Biochemist: Which surface of the Acadianvirus head-to-tail stopper does this minibinder cover? Here are the sequences.

Target: MKWHRDANGVYTSGPFTVQHHAHAGGFWTADGPHVKACSWPTKRQAQIDAGQAASARAADPNVTPVVGDVVMVSGTRRGQITAIMRGDREPLYCIVFARGRKLCLFRREIEVIVP

Starting binder: MLRLTDRMELENTPETRARLLAFFRENFSDYLGEDSAELLSPSSMEPKSADESESTKVIPFPKAGITFIITFKGDTLIVERLER

Folding the sequences together gives this model.
């Protein structure tokens, strides 16, 4: 699972955010799909919590994708969901690939993976 | 008043246009206005003119209070969903 530092005390990976809070002696939280609200003393513990949620989501073939999810397409191309066009039956997912190419795909054409 | 609720920017390819048509047919065909079936024909997803840098197609679904606007802008296709 790859983490990107967006700002001081702010780290992101796919749809997940790990963030430092300076008050109350300092603590870390993980936020994202299927993450329970918990406070952690360290960044690493918060990142492990997000990683467990990411692994659980990747193991579920029926998981509902969200914006920020990293996906595999055709077993070969890694992309990221940037937008979802809602529909009652068949949502349409905008996937960005390397070099900024954008495709729209249905749920059955994508596999949610660990970011 | 219509509000922008969803937006996508996509590569303008025949495959993308076919997927958009399938999306509209699967999710919204029951909400079309009367005598509007031609708005979801395959030809409806084609750019109108090679001479224009940008062209726009409007697909209203009045029974759902939703309108889609599709902008064809060279190699880029922009889809916008507007809701009442």
């Amino acid at each position: 699972m790859k983490w990107h530092r967006d700002a001081n005390g702010v780290y992101t990976s796919g749809p997940f955010t790990v963030q430092h809070h300076a008050h109350a002696g300092g603590f870390w939280t993980a936020d994202g799909p299927h993450v329970k609200a918990c406070s952690w003393p360290t960044k690493r513990q918060a990142q492990i919590d997000a990683g467990q949620a990411a692994s659980a989501r990747a193991a579920d073939p029926n998981v509902t994708p969200v914006v920020g999810d990293v996906v595999m397409v055709s077993g070969t191309r890694r992309g990221q969901i940037t937008a979802i066009m809602r529909g009652d039956r068949e949502p349409l997912y905008c996937i960005v690939f390397a070099r900024g190419r954008k495709l729209c795909l249905f749920r059955r054409e994508i596999e949610v993976i660990v970011p | 008043m219509l509000r922008l609720t969803d937006r996508m920017e996509l590569e303008n390819t025949p495959e993308t246009r076919a997927r958009l048509l399938a999306f509209f047919r699967e999710n919204f065909s029951d909400y079309l206005g009367e005598d509007s079936a031609e708005l979801l024909s395959p030809s409806s997803m084609e750019p109108k003119s090679a001479d224009e840098s940008e062209s726009t197609k409007v697909i209203p679904f009045p029974k759902a209070g939703i309108t889609f606007i599709i902008t064809f802008k060279g190699d880029t296709l922009i889809v916008e969903r507007l809701e009442r």

Structural biologist: It covers a hydrophobic patch around target M85, L92, C94, C104 and F106, and the charged loop from R86 to E90. The binder uses mainly its first strand, first helix and fourth strand. All structures and binding changes here are computed, not measured.

Biochemist: Call the best design so far the reference. Mutations are always in the binder. Is E9->R/E83->I positive, negative or null for affinity?

Structural biologist: E9, on the first strand, grazes target C94 and K102, while E83, on the fourth, forms a salt bridge with target R86. Null is the prediction. R9 remains peripheral and I83 loses the bridge, which suggests that this charge pair is dispensable.

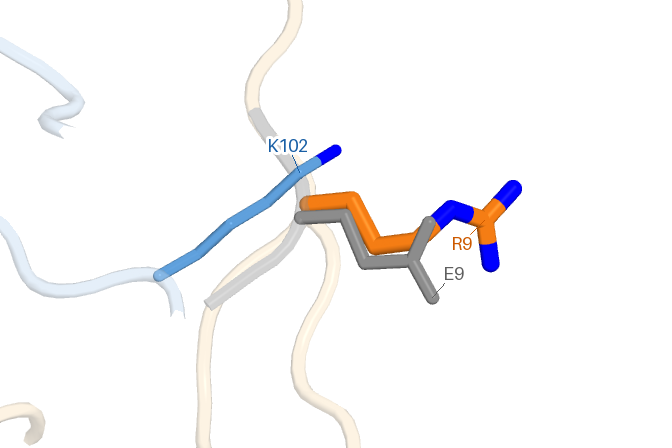
E9->R beside target K102, with the old side chain gray, the new one orange and the target blue. Here and below, any dashes link polar atoms that lie close in one sampled model; the discussion ignores those that don't recur across predictions.

Biochemist: Does R19->E/L20->Q improve binding?

Structural biologist: Both sit on the first helix. R19 lies against target C104, L105 and F106 and pairs with E109, while L20 brushes target L92. No, predicted binding is far worse. The model finds no reliable placement. Glutamate may repel target E109, but the two mutations' effects can't be separated.

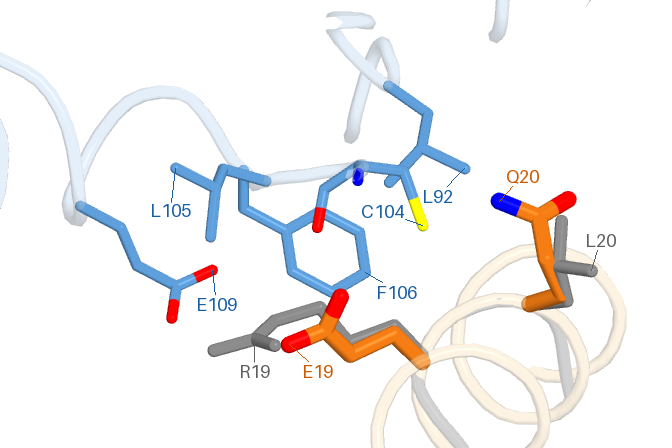
R19->E/L20->Q overlaid on the earlier pose, with target L92, C104, L105, F106 and E109.

Biochemist: Up, down or flat after R25->S/R81->F?

Structural biologist: Helix residue R25 has no stable contact. R81, on the fourth strand, touches target M85 and hydrogen-bonds to the backbone of target R86, despite their like charges. Sharply down, in the model. Neither replacement engages the target, and binder D6 loses its contacts with target M85 and R86, so the hold on that loop probably suffers.

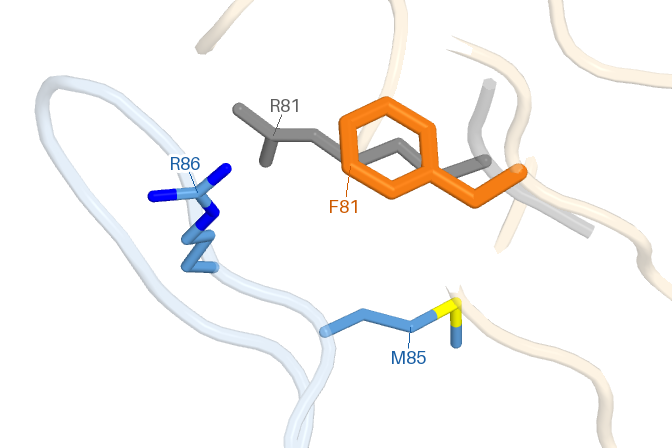
R81->F with target M85 and R86.

Biochemist: Is binding worse or better with R7->H/R81->Y?

Structural biologist: R7, on the first strand, skims target A83 and M85, and R81 has that backbone bond. Worse, by prediction. Neither new residue makes a lasting contact, and binder D6 again loses its salt bridge. A ring at binder position 81 is the shared suspect, though neither variant isolates it.

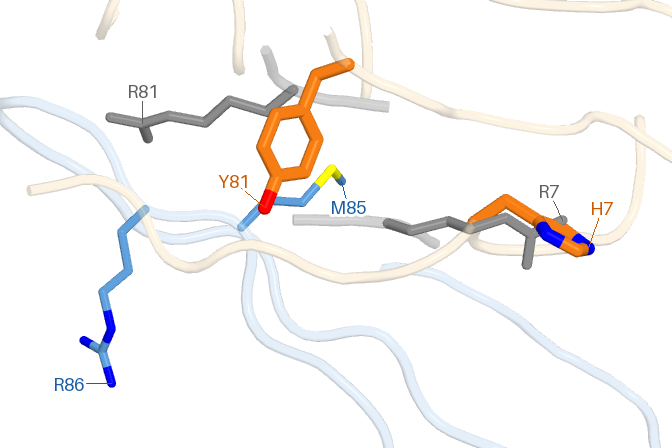
R7->H/R81->Y with target M85 and R86.

Biochemist: Would dropping R81->S from the panel mean missing a better binder?

Structural biologist: This replaces the same arginine beside target M85 and R86. No, it is expected to bind about the same. S81 only grazes target M85, but binder D6 keeps its contacts and binder Y31 gains a hydrogen bond to target D88. Arginine itself seems unnecessary in this background.

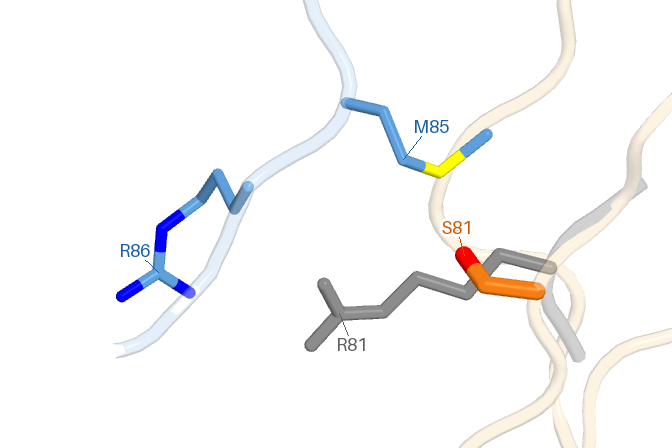
R81->S with target M85 and R86.

Biochemist: Imagine a variant differing only by E9->W/T16->Y. How would its affinity compare?

Structural biologist: E9 lightly touches target C94 and K102, and T16, on the first helix, just reaches target C104. Predicted affinity is far lower than the reference's. No dependable complex emerges. The large rings may crowd the interface, but there are no contacts to confirm that.

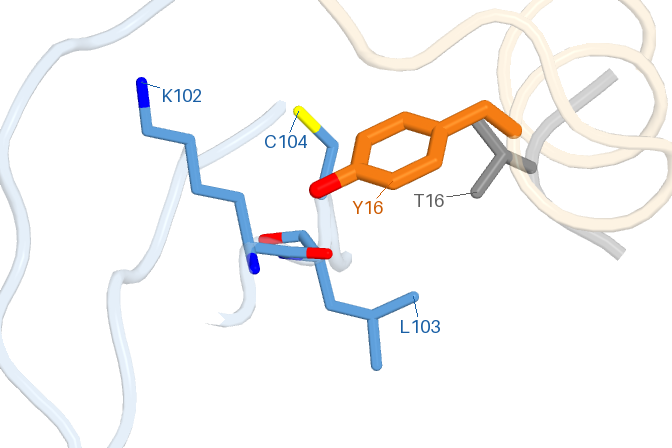
T16->Y with target K102, L103 and C104.

Biochemist: Rate V79->A as positive, negative or null.

Structural biologist: V79, on the fourth strand, rests on target M85. Positive, the model says, so this becomes the reference. Alanine hardly reaches that methionine, while binder D6 gains a hydrogen bond to the target R86 backbone and binder F23 meets target G87. Less bulk may let the loop settle differently, although binder E83 loses its salt bridge.

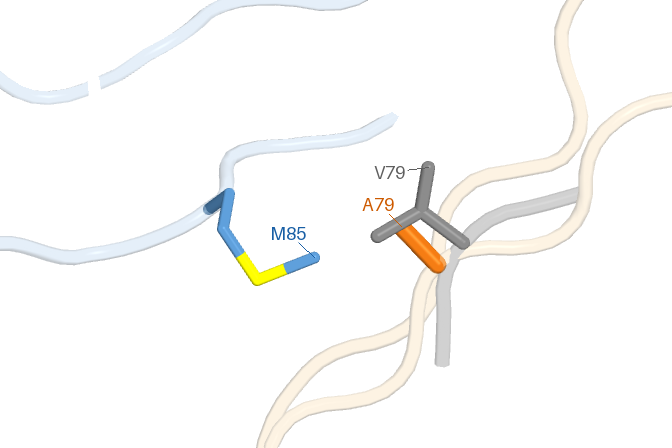
V79->A with target M85.

Biochemist: Does R81->W improve binding?

Structural biologist: In the new reference, R81 still bonds to the target R86 backbone. No, computed binding is much worse. Tryptophan leans on target M85 but lacks that bond, and binder D6 loses contacts with target M85 and R86. Added hydrophobic contact apparently can't make up for disturbing this polar edge.

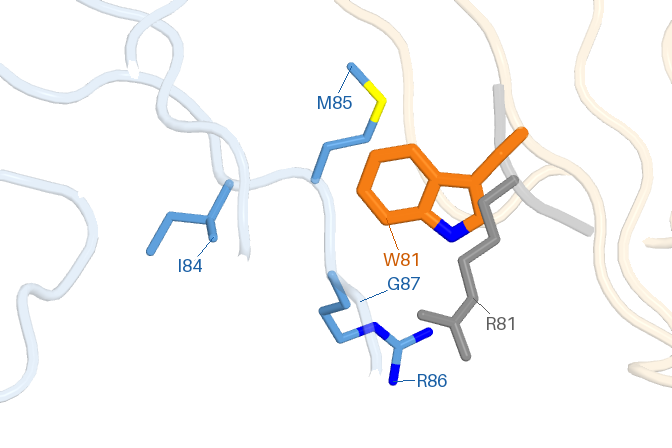
R81->W with target I84, M85, R86 and G87.

Biochemist: Up, down or flat after R81->G?

Structural biologist: The starting point is the same bond to target R86. Far down, by prediction. Glycine makes no steady contact, and binder D6 lets go of target R86. Bulk can't explain this one. Glycine may loosen the strand where serine doesn't, though the serine variant still has V79.

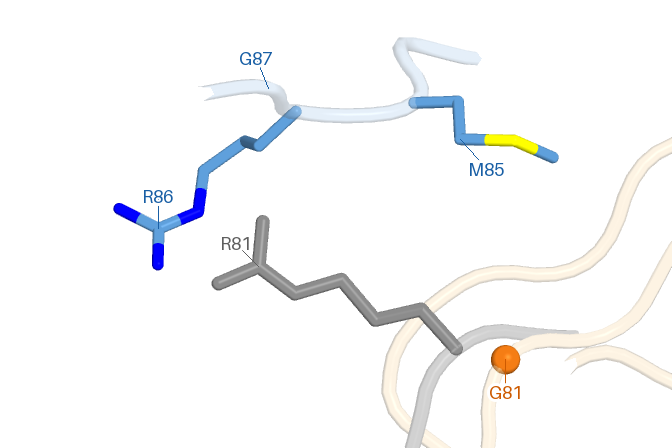
R81->G with target M85, R86 and G87.

Biochemist: Is binding worse or better with A22->I?

Structural biologist: A22, on the first helix, sits against target F106. Neither; modelled binding is about unchanged. Isoleucine meets the same ring, as binder R19 now does, with no evident benefit. The reference keeps alanine.

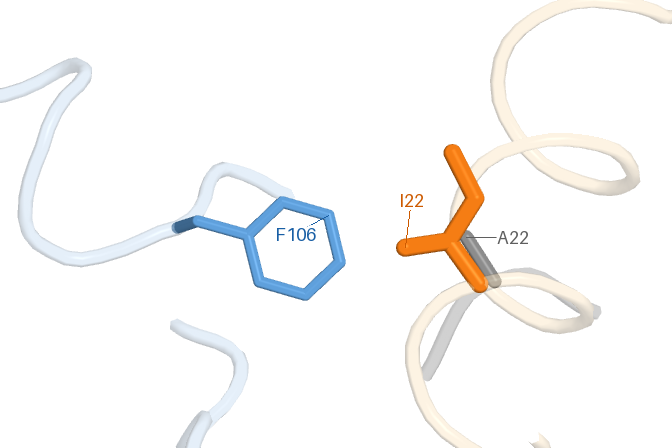
A22->I with target F106.

Biochemist: Would leaving out E26->W/F68->K mean missing a better binder?

Structural biologist: Helix residue E26 touches the like-charged target E90, and F68, on the third strand, covers target M85. No, predicted binding declines. W26 gains packing and hydrogen bonds at target R89 and E90, but K68 only skims target M85 and R86. Putting a charge beside the methionine may outweigh those gains, though either mutation could be responsible.

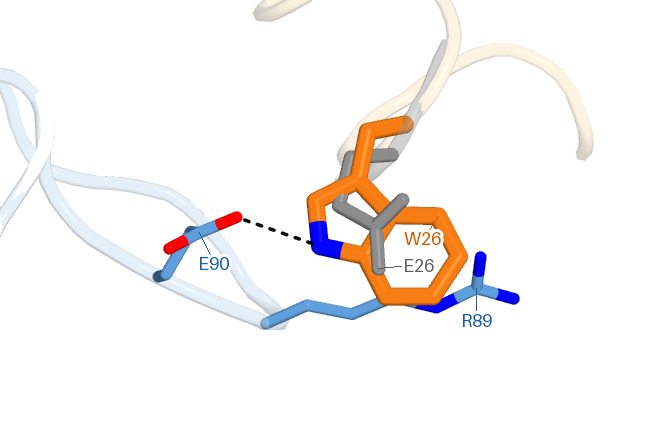
E26->W with target R89 and E90.

Biochemist: Suppose the only difference is M8->V/F23->Y. How does affinity compare?

Structural biologist: M8, on the first strand, spans target A83 to M85, Y93 and C94. Helix residue F23 nestles among target M85, L92, F106 and the loop. Predicted affinity is higher, making this the reference. V8 keeps target M85 and C94, while Y23 retains much of the ring's packing and hydrogen-bonds to the target R86 backbone. That bond may stand in for one that binder D6 loses, but neither mutation can take sole credit.

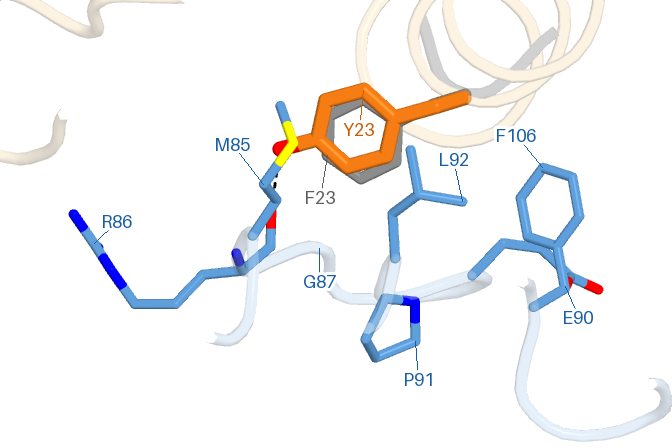
F23->Y with target M85, R86, G87, E90, P91, L92 and F106.

Biochemist: Positive, negative or null for T16->V/A22->I?

Structural biologist: T16 grazes target C104, and A22 touches target F106. Positive in the model, and both carry forward. V16 fits against target L103 and C104, while I22 stays on target F106. Swapping threonine's hydroxyl for a methyl plausibly suits this nonpolar patch. A22->I alone is neutral in the earlier background, which points to valine or the combination.

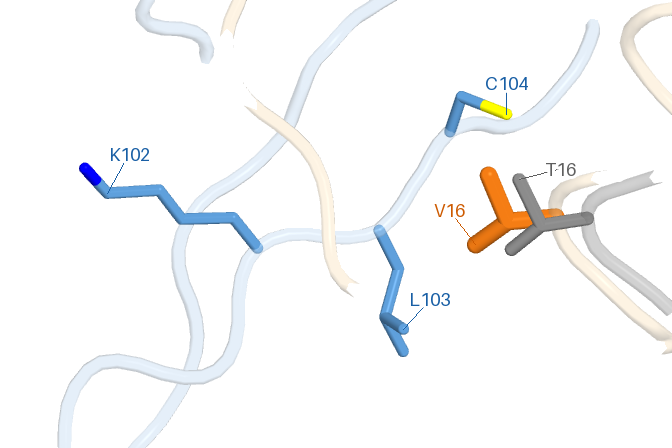
T16->V with target K102, L103 and C104.

Biochemist: Does L20->I improve binding?

Structural biologist: L20 now rests against target M85 and L92. No, it's predicted to be roughly neutral, so leucine stays. Isoleucine only brushes target L92 and C104, while binder L10 picks up target K102, perhaps compensating.

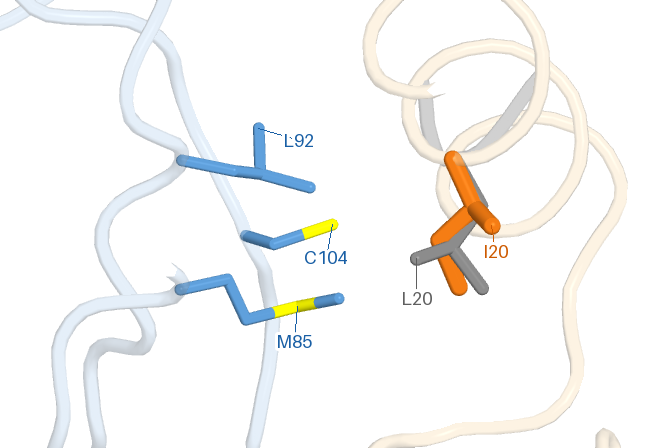
L20->I with target M85, L92 and C104.

Biochemist: Up, down or flat after R19->W/Y23->L?

Structural biologist: R19 runs along target C104 to F106 and pairs with E109. Y23 contacts target M85, L92 and F106 and bonds to the R86 backbone. Steeply down, as computed. The binder can't be placed with confidence. Removing a salt bridge and a hydrogen-bonding ring together probably costs the helix its anchoring.

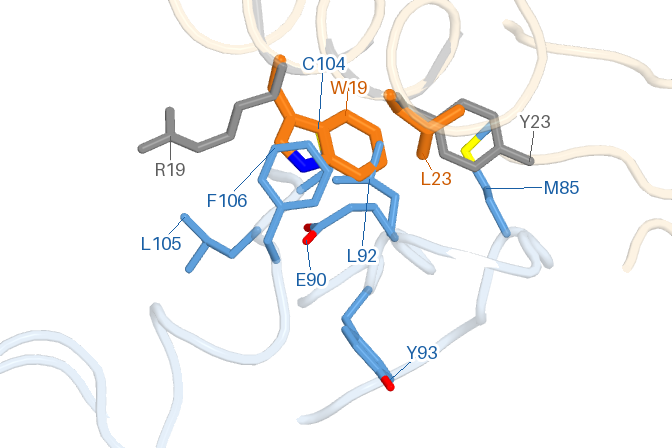
R19->W/Y23->L overlaid on the earlier pose, with target residues including M85, L92, C104 and F106.

Biochemist: Worse or better with T13->S?

Structural biologist: T13 lies in a binder loop with no lasting target contact. Neither; expected binding is about the same, and the reference stands. Serine makes no contact either, so the missing methyl probably matters little.

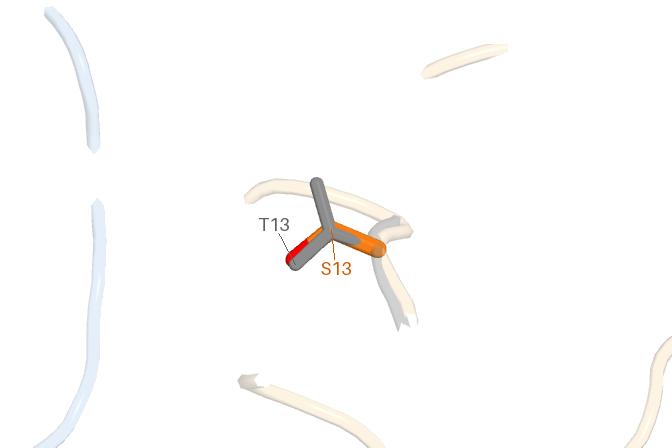
T13->S, with no target residue near enough to draw.

Biochemist: If I skip V16->I, do I miss a better binder?

Structural biologist: V16 sits on target L103 and C104. No, modelled binding falls. Isoleucine keeps only C104 of that pair, binder L10 loses target L103, and binder E11 loses its backbone hydrogen bond to target K102. One extra carbon may be enough to nudge the binder's first strand away.

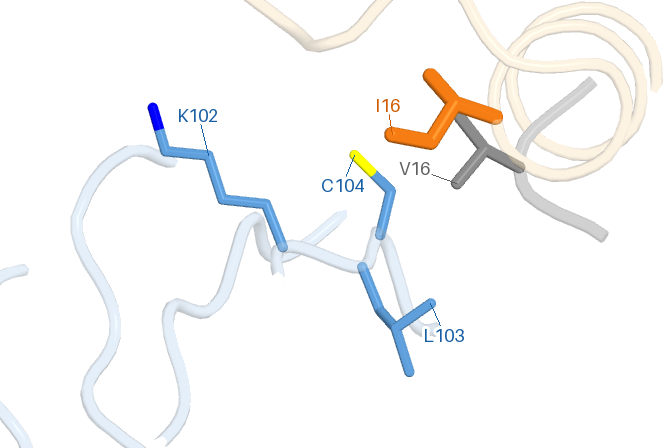
V16->I with target K102, L103 and C104.

Biochemist: Picture the reference with just E11->K/F68->W. How would its affinity compare?

Structural biologist: E11, on the first strand, forms a salt bridge with target R101, touches L103 and pairs with the K102 backbone. F68 now only grazes target M85. Predicted affinity is much lower. W68 gains packing on that methionine, but K11 retains just a slight touch on target K102, and binder L10 and V16 lose target L103. Repulsion from target R101 is a plausible cause, though tryptophan's bulk could contribute.

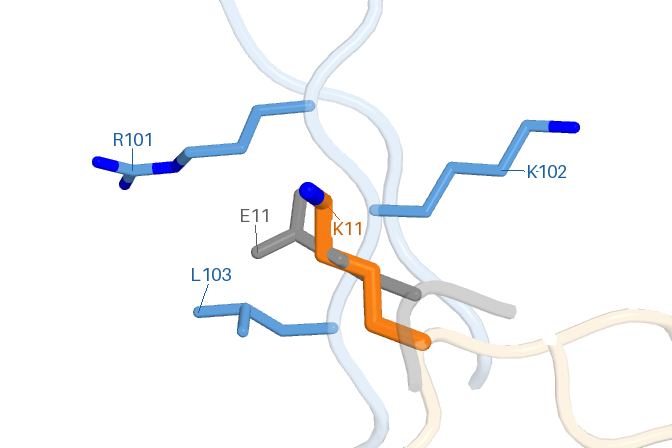
E11->K with target R101, K102 and L103.

Biochemist: Which design is best overall?

Structural biologist: The one carrying M8->V/T16->V/A22->I/F23->Y/V79->A. It is predicted to bind far better than the start, with a confidently modelled interface.

Its sequence: MLRLTDRVELENTPEVRARLLIYFRENFSDYLGEDSAELLSPSSMEPKSADESESTKVIPFPKAGITFIITFKGDTLIAERLER

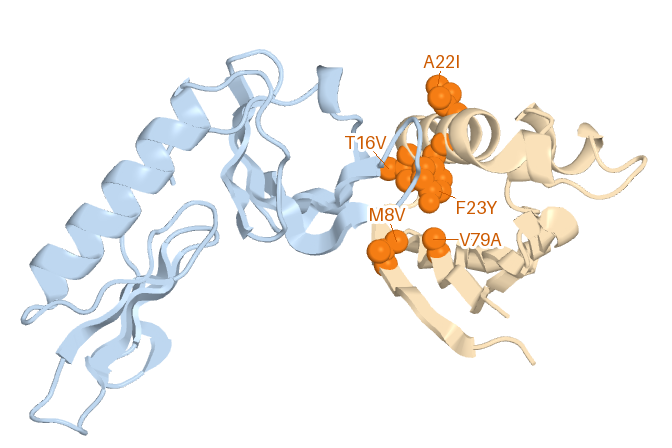
The final complex, with the target pale blue, the binder pale orange and the side chains that differ from the start as orange spheres.

Biochemist: So what does this target want from a binder?

Structural biologist: The predictions favor a closely fitted hydrophobic center with polar anchors around it. Binder V8, L10, V16, L20 and I22 cover target M85, L92, C94, L103, C104 and F106. Size matters, with valine preferred to isoleucine at binder position 16, and alanine to valine at 79.

At the target's R86 to E90 loop, they favor hydrogen bonds to the backbone, supplied by binder Y23, N27 and R81, with the tyrosine ring also joining the hydrophobic center. Elsewhere they favor matched charges: binder E11 with target R101, and binder R19 with target E109. Binder E83's salt bridge appears optional.

They argue against aromatic residues or glycine at binder position 81. On the less certain evidence of paired mutations, they also disfavor reversing the charges at binder positions 11 or 19, replacing R19 and Y23 together, placing large rings at 9 and 16, or putting lysine or tryptophan at 68.